Target, a ricin B lectin domain-containing protein from Zophobas morio: MGFKSETVCKGLFLQLVMFILCANTDNMVTGSDTCKLKRVWFFQNVINILTIQPLDSGRIVVQPTDYESNSTQYFRIECGSKPGLFYLVHNVTGKVLDIERVSPHHVILASIDESLWQQWSVESTSLRVTNAATMLVLAIEDSNFVPGAGVVVETQSAEITPNQMWIVEDYEDE

Starting design, an 80-residue minibinder: QKLSEEFFEKFKEQQREHLSWLGDEEIAELFENTVNDLSEENVEKLSEALEEKGKESRRAKDIAIPVLFYVYLLALARAQ

The predicted pose of the binder on its target:
């Protein structure tokens, strides 16, 4: 059965598609117990297979998702200073996701200093990853959806904007 | 920020490329049917096939999610 009428069925069809998307994105990060799980996670952009990738310099870019068990794209999620806030700990280096304190707030890896600048919330509904100090969201710089593109934090758009939206998926081969 | 026709064409081609890596002709056909005719039936058929495929491997799941998100964006654009 197709849609009966575009006008009458618009909201229901969009809800169906959104429900299907949510069912496939796994919302495990919304629970307060997420930081107690012995799991690693990666942050993949919603519209492509580009994933948060730290560089040796400590700068963060996006690169094609590396599915190997020894990938350098994995993060641990550890409890922050308040419920719902997390440190995002780079698995192989132990450094945490942080941002430069001045605009344009490039996303970097840094040694933990336990400040709000290093703490994040992961929003299962909006698929945003929000920096606790600034309330800015993790984004592919300039919507430049190519390997090697920079990652920044920026003002969350009120509209659906794919460069600010991430699928946070666990790696269960523990 | 309103998504352009150029955006949708670019990312449709990208989903086609990603789907080709799965080597599943049925899913590729379901995708084409769905982007050419956004109906509840087509979306459900595509979603069920992608969900089952995604259970086979993490790579398949990671390919399936952007495909479904693309369909969602297309549906959203059509609703406007």
């Amino acid at each position: 059965m197709g849609f009966k009428s575009e006008t009458v069925c618009k909201g229901l069809f969009l809800q169906l598609v959104m429900f299907i998307l949510c069912a496939n994105t796994d919302n495990m990060v919304t629970g307060s117990d997420t930081c107690k799980l012995k799991r690693v996670w990666f942050f993949q952009n919603v519209i492509n297979i580009l994933t948060i990738q730290p560089l040796d310099s400590g700068r963060i870019v996006v690169q094609p998702t590396d599915y190997e068990s020894n990938s350098t794209q994995y993060f641990r999620i550890e409890c922050g200073s308040k419920p719902g806030l997390f440190y995002l700990v780079h698995n192989v280096t132990g450094k945490v996701l942080d941002i430069e304190r001045v605009s344009p707030h490039h996303v970097i890896l840094a040694s933990i200093d336990e400040s709000l600048w290093q703490q994040w919330s992961v929003e299962s509904t909006s698929l945003r990853v929000t920096n606790a100090a600034t309330m800015l969201v993790l984004a592919i710089e300039d919507s430049n959806f190519v390997p090697g593109a920079g990652v920044v934090v920026e003002t969350q758009s009120a509209e659906i904007t794919p460069n600010q939206m991430w699928i946070v998926e666990d790696y269960e081969d523990e | 920020q309103k998504l352009s026709e150029e955006f949708f064409e670019k990312f449709k081609e990208q989903q086609r490329e990603h789907l080709s890596w799965l080597g599943d002709e049925e899913i590729a056909e379901l995708f084409e049917n769905t982007v050419n005719d956004l109906s509840e039936e087509n979306v459900e058929k595509l979603s069920e096939a992608l969900e089952e495929k995604g259970k086979e491997s993490r790579r398949a799941k990671d390919i399936a999610i952007p495909v479904l998100f693309y369909v969602y964006l297309l549906a959203l654009a059509r609703a406007q």

The site centred on a target loop running from Val46 to Ile49, flanked by a hydrophobic group (Phe145, Ile160, Pro162, Met165) and a more polar one (Gln44, Tyr67, Glu169, Asp170). Binder helices 1 and 4 met the loop, while helices 3 and 4 touched the stretch around target Phe13 and Ile20.

Nothing was measured in a laboratory: every structure and every effect on binding was computed. Each trial edited the best design so far, called the parent, and was compared with it.

## Trial 1: H18Y, K61R

Binder His18 lay against target Asn48 and Ile49, and binder Lys61 grazed target Asn24 and Glu169. The predicted effect of H18Y with K61R on affinity was beneficial. In a shifted pose, Tyr18 kept the packing and added a hydrogen bond to the target Ile49 backbone, while binder Gln14 bonded to the target Ile47 backbone. Arg61 remained marginal, so the tyrosine seemed the likelier contributor. Both edits were carried forward.

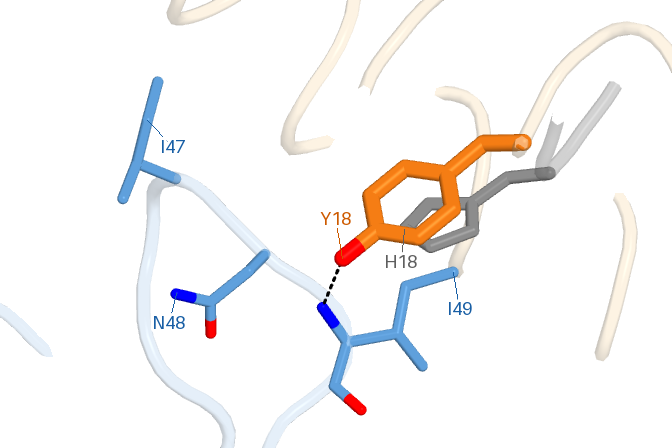
H18Y, with the old side chain in gray, the new one in orange, and target Ile47, Asn48 and Ile49 in blue. The close-ups each come from a single predicted structure, whose polar contacts are dashed; some don't hold up in repeat predictions, and the text doesn't count them.

## Trial 2: F69L

Binder Phe69, on helix 4, nestled among target Val46, Ile47, Ile160, Pro162 and Met165. With F69L, predicted binding worsened greatly. Leucine reached only target Val46 and Ile47, suggesting that it was too small to span this hydrophobic patch.

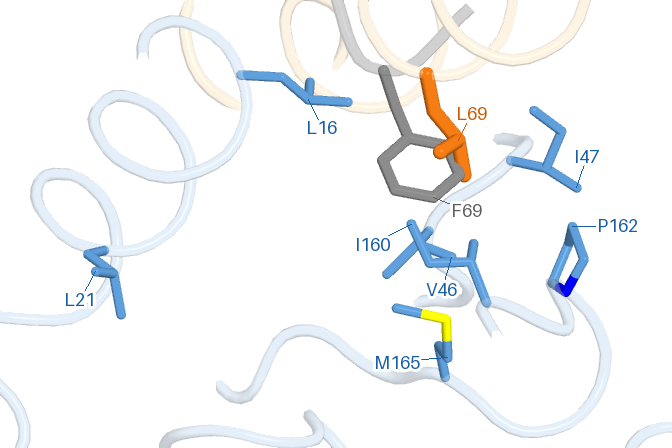
F69L with target residues including Val46, Ile47, Ile160, Pro162 and Met165.

## Trial 3: R61G, V71F

On helix 4, Arg61 brushed target Glu169 and Asp170, and binder Val71 had no stable partner. R61G with V71F appeared to impair modelled binding. Neither new residue engaged the target, and nearby binder residues lost packing against target Phe42, Gln44 and Ile49. Glycine may have loosened the helix or removed useful charge, though its effect was not isolated.

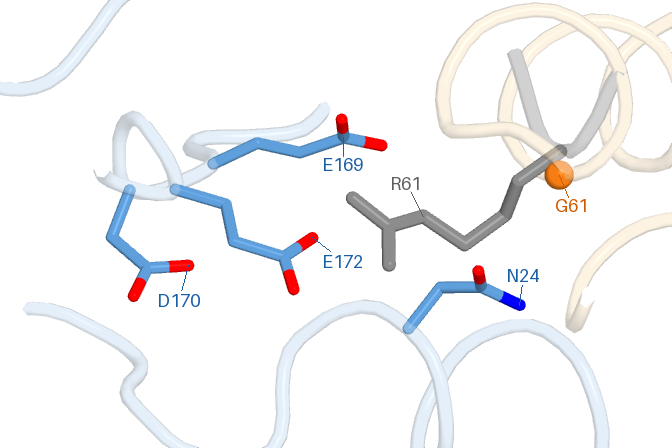
R61G with target Asn24, Glu169, Asp170 and Glu172.

## Trial 4: Y18Q, I63L, L76F

Binder Tyr18 and Ile63 both rested on target Ile49, and binder Leu76 skimmed target Ile160. The expected effect of the three edits on affinity was strongly detrimental. Gln18 retained packing on target Ile49 but lost the backbone bond and the Asn48 contact, and Leu63 hardly reached the loop. Closer packing of Phe76 on target Ile160 apparently could not compensate.

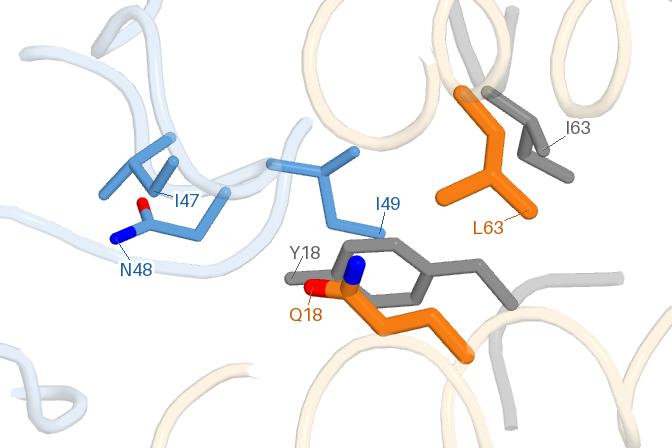
Y18Q and I63L with target Ile47, Asn48 and Ile49.

## Trial 5: Y18N, V43I, R59P

In the binder, Tyr18 held the target loop, Val43 on helix 3 made no lasting contact, and Arg59 leaned on target Tyr67. When all three were replaced, computed binding worsened. Asn18 only grazed target Ile49, Ile43 stayed unengaged, and Pro59 still met target Tyr67. Asparagine was probably too short, although proline may also have strained helix 4.

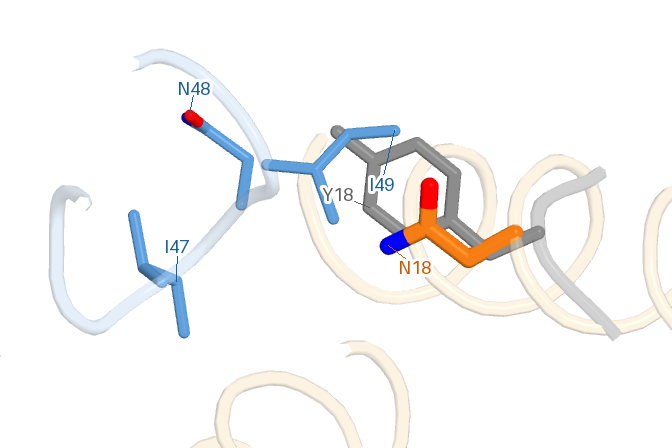
Y18N with target Ile47, Asn48 and Ile49.

## Trial 6: R58Y, I65Y, F69P

Binder Arg58 lay against target Phe42 and Tyr67, with a salt bridge to Glu169 and a hydrogen bond to the Asp170 backbone. Binder Ile65 touched target Ile167, and binder Phe69 covered the hydrophobic patch. These edits appeared to impair predicted binding severely. The variant could not be placed reliably, leaving its contacts unknown. Proline plausibly disrupted helix 4 while also removing the aromatic ring.

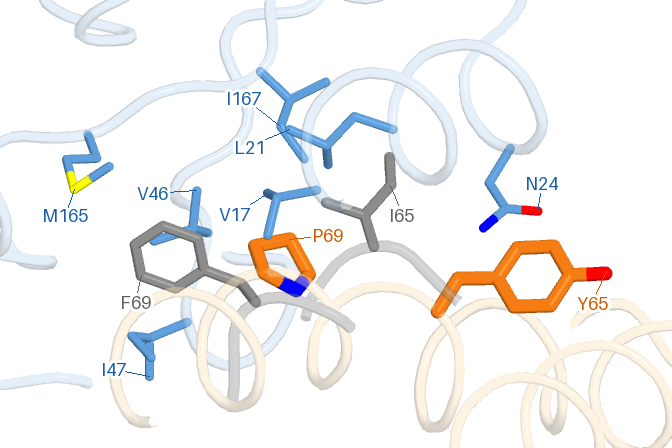
F69P and I65Y with target residues including Val46, Ile47, Met165 and Ile167.

## Trial 7: Y18H

Y18H reverted the binder tyrosine that packed against target Asn48 and Ile49 and bonded to the latter's backbone. The predicted effect on affinity was strongly detrimental. His18 scarcely met target Asn48, the pose moved, and binder Gln14 lost its hydrogen bond. Because binder Arg61 was retained, this trial isolated the value of tyrosine, which probably lay in its longer reach to the loop backbone.

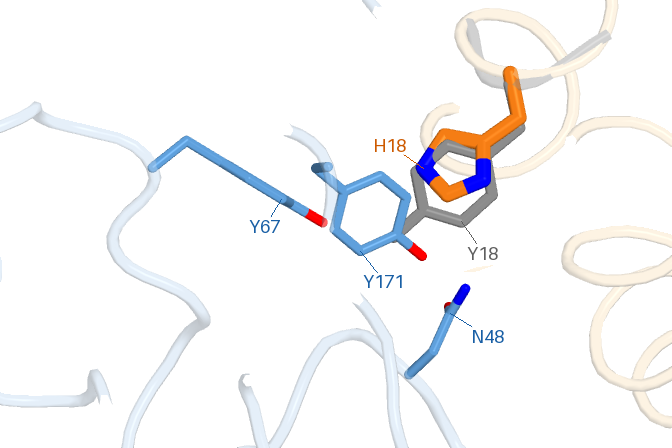
Y18H with target Asn48, Tyr67 and Tyr171, the old binder laid onto the new pose.

## Trial 8: F7T, V43K, S57Q

Binder Phe7, on helix 1, lightly touched target Ile47 and Pro162, while binder Val43 and loop residue Ser57 had no consistent partners. With these edits, modelled binding worsened sharply. No dependable arrangement of the complex emerged, and the sparse original contacts did not explain so large a loss.

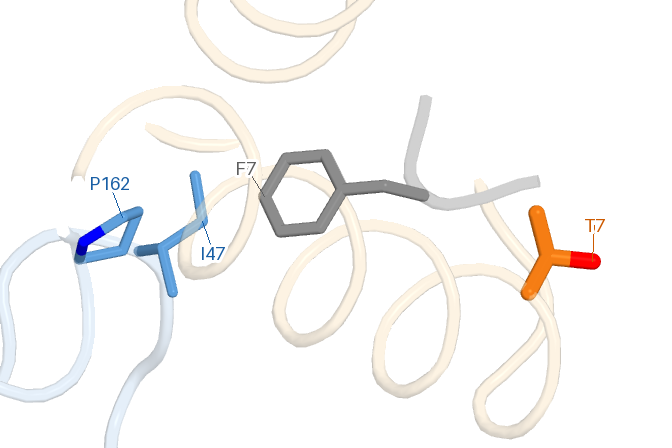
F7T with target Ile47 and Pro162, the variant laid onto the parent's pose.

## Trial 9: Y18F, R59Y

Binder Tyr18 was hydrogen-bonded to the target Ile49 backbone, and binder Arg59 rested on target Tyr67. Y18F with R59Y appeared to impair computed binding greatly. Both new rings preserved their predecessors' packing, but the hydrogen bond vanished and the pose shifted. This pointed to the Tyr18 hydroxyl, without excluding a cost from R59Y.

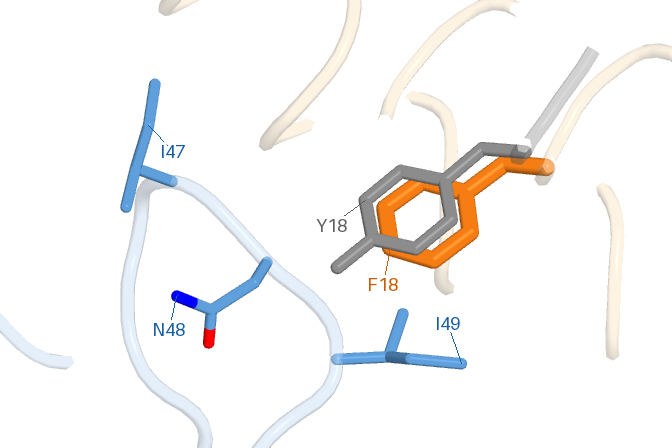
Y18F with target Ile47, Asn48 and Ile49.

## Trial 10: F11Q

Binder Phe11, on helix 1, sat against target Ile47 and Phe145. The expected effect of F11Q on affinity was beneficial. Gln11 kept the contact with target Ile47 and hydrogen-bonded to Asn48, while binder Phe7 took over target Phe145 and binder Leu3 met target Pro162. An amide probably suited this partly polar edge of the loop better than a ring. The variant became the parent.

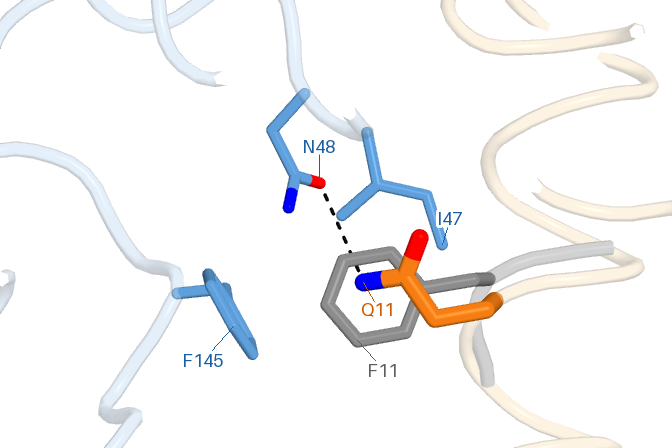
F11Q with target Ile47, Asn48 and Phe145.

## Trial 11: K10E, Q15K, V43I

In the binder, Lys10 lacked a regular partner, Gln15 bonded to the target Ile47 backbone, and Val43 now touched target Val8 and Leu12. After these edits, predicted binding held about level. Lys15 preserved the backbone bond, suggesting that another long hydrogen-bond donor could serve, while Glu10 and Ile43 made no persistent contact. The parent was retained.

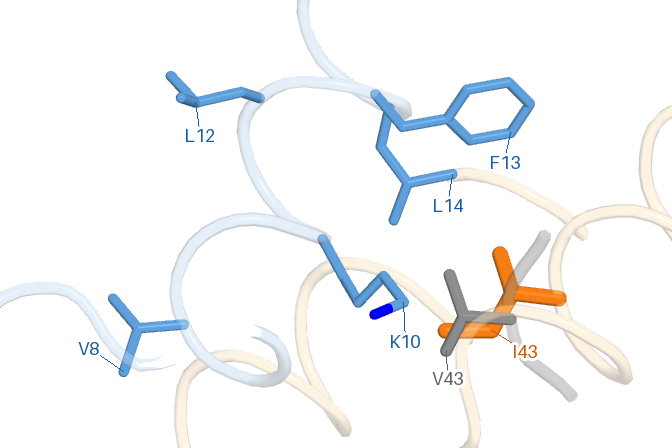
V43I with target Val8, Lys10, Leu12, Phe13 and Leu14.

## Trial 12: A75R

Binder Ala75, late in helix 4, skimmed target Ser5, Val8 and Cys9. A75R appeared to have essentially no effect on modelled binding. Arginine merely brushed target Leu12, consistent with a peripheral position that had room to spare. The edit was not kept.

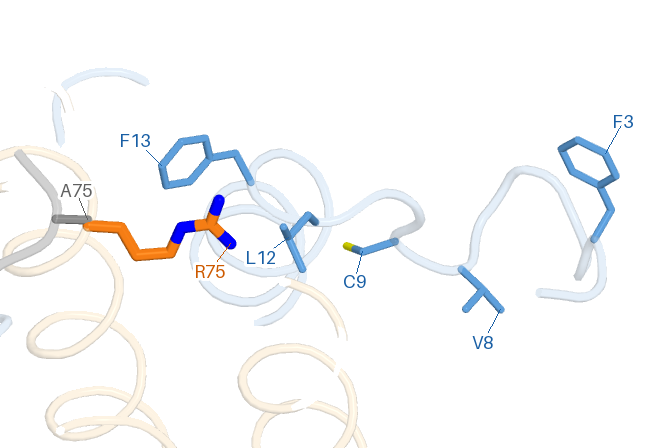
A75R with target Phe3, Val8, Cys9, Leu12 and Phe13.

## Trial 13: Y18K, R61I, I63R

Binder Tyr18 and Ile63 contacted target Ile49. In this parent, binder Arg61 engaged target Phe19 and Ala23 and formed a salt bridge with Glu169. The computed effect of the edits on affinity was strongly detrimental. In an altered pose, Lys18 and Arg63 both paired with target Glu169, and Ile61 was disengaged. The new salt bridges apparently could not replace the hold on the loop.

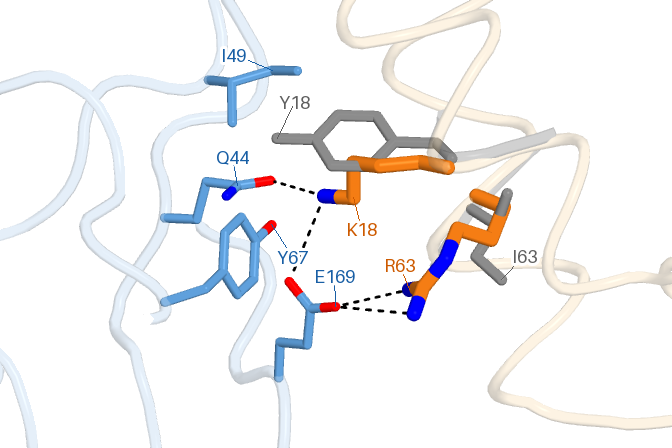
Y18K and I63R with target Gln44, Ile49, Tyr67 and Glu169, the old binder laid onto the new pose.

## Trial 14: Q11N, E40H

Binder Gln11 touched target Ile47 and bonded to Asn48, while binder Glu40, on helix 3, lay against target Val8. With Q11N and E40H, predicted binding worsened greatly. No trustworthy pose was obtained. The shorter amide may have fallen short of target Asn48, but E40H could also have been responsible.

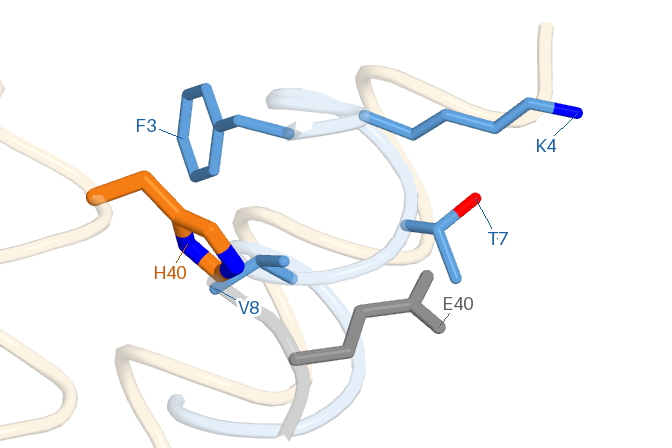
E40H with target Phe3, Lys4, Thr7 and Val8, the variant laid onto the parent's pose.

## Trial 15: R58A, F69I, Y72F

Binder Arg58 bonded to the target Asp170 backbone, binder Phe69 spanned the hydrophobic patch, and binder Tyr72 met target Leu12, Phe13, Leu16 and Ile160. The edits appeared to impair modelled binding. Ala58 traded the bond for contact with target Tyr171, and Phe72 kept target Phe13 and Ile160. Ile69 still touched the loop and gained target Phe13 and Val17, but lost Ile160 and Met165. As with leucine, a smaller side chain probably bridged the patch poorly, although the other edits may have contributed.

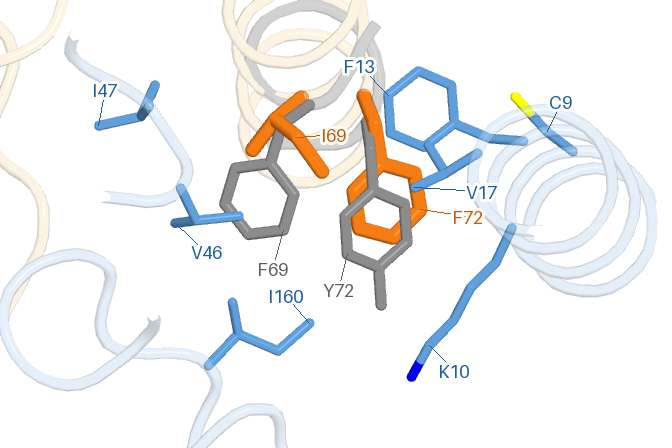
F69I and Y72F with target residues including Phe13, Val17, Val46, Ile47 and Ile160.

## Trial 16: P66K, V71I, Y72M

On binder helix 4, Pro66 touched target Ile47, Val71 touched target Leu12, and Tyr72 covered the area around target Phe13. The predicted effect of replacing them on affinity was beneficial. Lys66 lay along target Val46 to Ile49 and hydrogen-bonded to Gln44 and the Asn45 backbone. Ile71 was disengaged, and Met72 kept only target Phe13. Lysine's reach, perhaps with relief of helix strain from proline, offered the likeliest explanation, but no edit was tested alone. All three were carried forward.

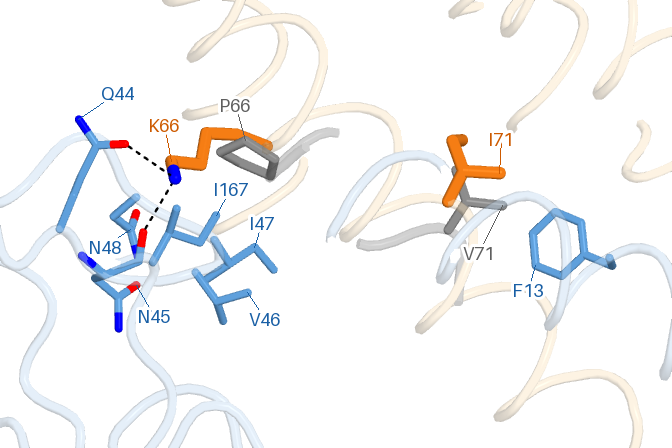
P66K and V71I with target residues including Gln44, Asn45, Val46, Ile47 and Asn48.

## Trial 17: F7P

Binder Phe7 rested on target Phe145. With F7P, computed binding worsened. Proline made no stable contact, the pose shifted, and binder Gln11 lost its bond to target Asn48. Loss of aromatic packing, distortion of helix 1 or both could have accounted for this.

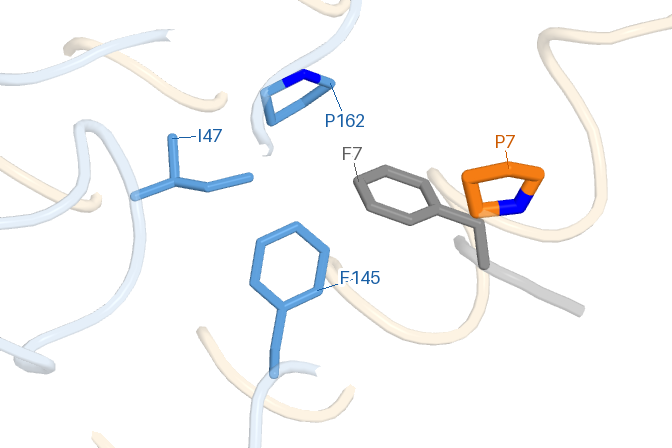
F7P with target Ile47, Phe145 and Pro162.

## Trial 18: Q15A, S47W, R59Y

In the binder, Gln15 bonded to the target Ile47 backbone, Ser47 on helix 3 was unengaged, and Arg59 leaned on target Tyr67. The edits appeared to leave predicted binding about unchanged. Ala15 lost the bond, binder Trp47 settled against target Leu12, Gln15 and Leu16, and Tyr59 kept target Tyr67. Either these contacts mattered little or gains offset losses. The parent was retained.

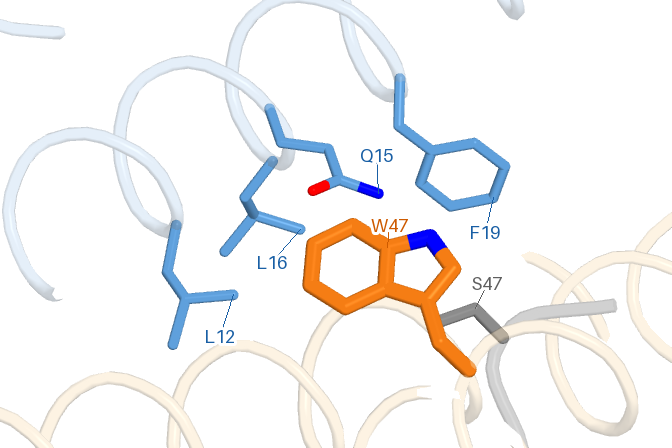
S47W with target Leu12, Gln15, Leu16 and Phe19.

## The final design

The best design overall came from trial 16: QKLSEEFFEKQKEQQREYLSWLGDEEIAELFENTVNDLSEENVEKLSEALEEKGKESRRARDIAIKVLFYIMLLALARAQ

It carried F11Q, H18Y, K61R, P66K, V71I and Y72M. It was predicted to bind far better than the starting design, and its interface was modelled with confidence.

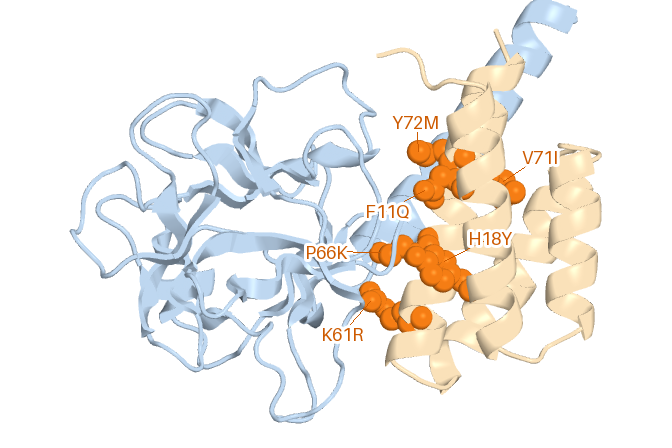
The whole final complex, with the target in pale blue, the binder in pale orange and side chains that differ from the start as orange spheres.

## What the target wants

The predictions favored a binder that combined packing with hydrogen bonds along target Gln44 to Ile49. Single edits gave the firmest evidence. They supported tyrosine at binder position 18, reaching the target Ile49 backbone, and glutamine at 11, bonding to target Asn48. They also supported phenylalanine at 69, linking the loop to the hydrophobic patch, and at 7, against target Phe145. Lysine at 66, bonding to target Gln44 and Asn45, and arginines at 58 and 61, beside acidic target Glu169 and Asp170, were supported only by combined edits.

The predictions disfavored smaller aliphatic residues at binder position 69, proline at 7 and every variant that replaced Tyr18, even when new salt bridges formed. Every variant that introduced proline into a helix also fared worse. Binder positions 15, 47 and 75 seemed tolerant, and added contacts near the target's N-terminus brought no clear predicted gain.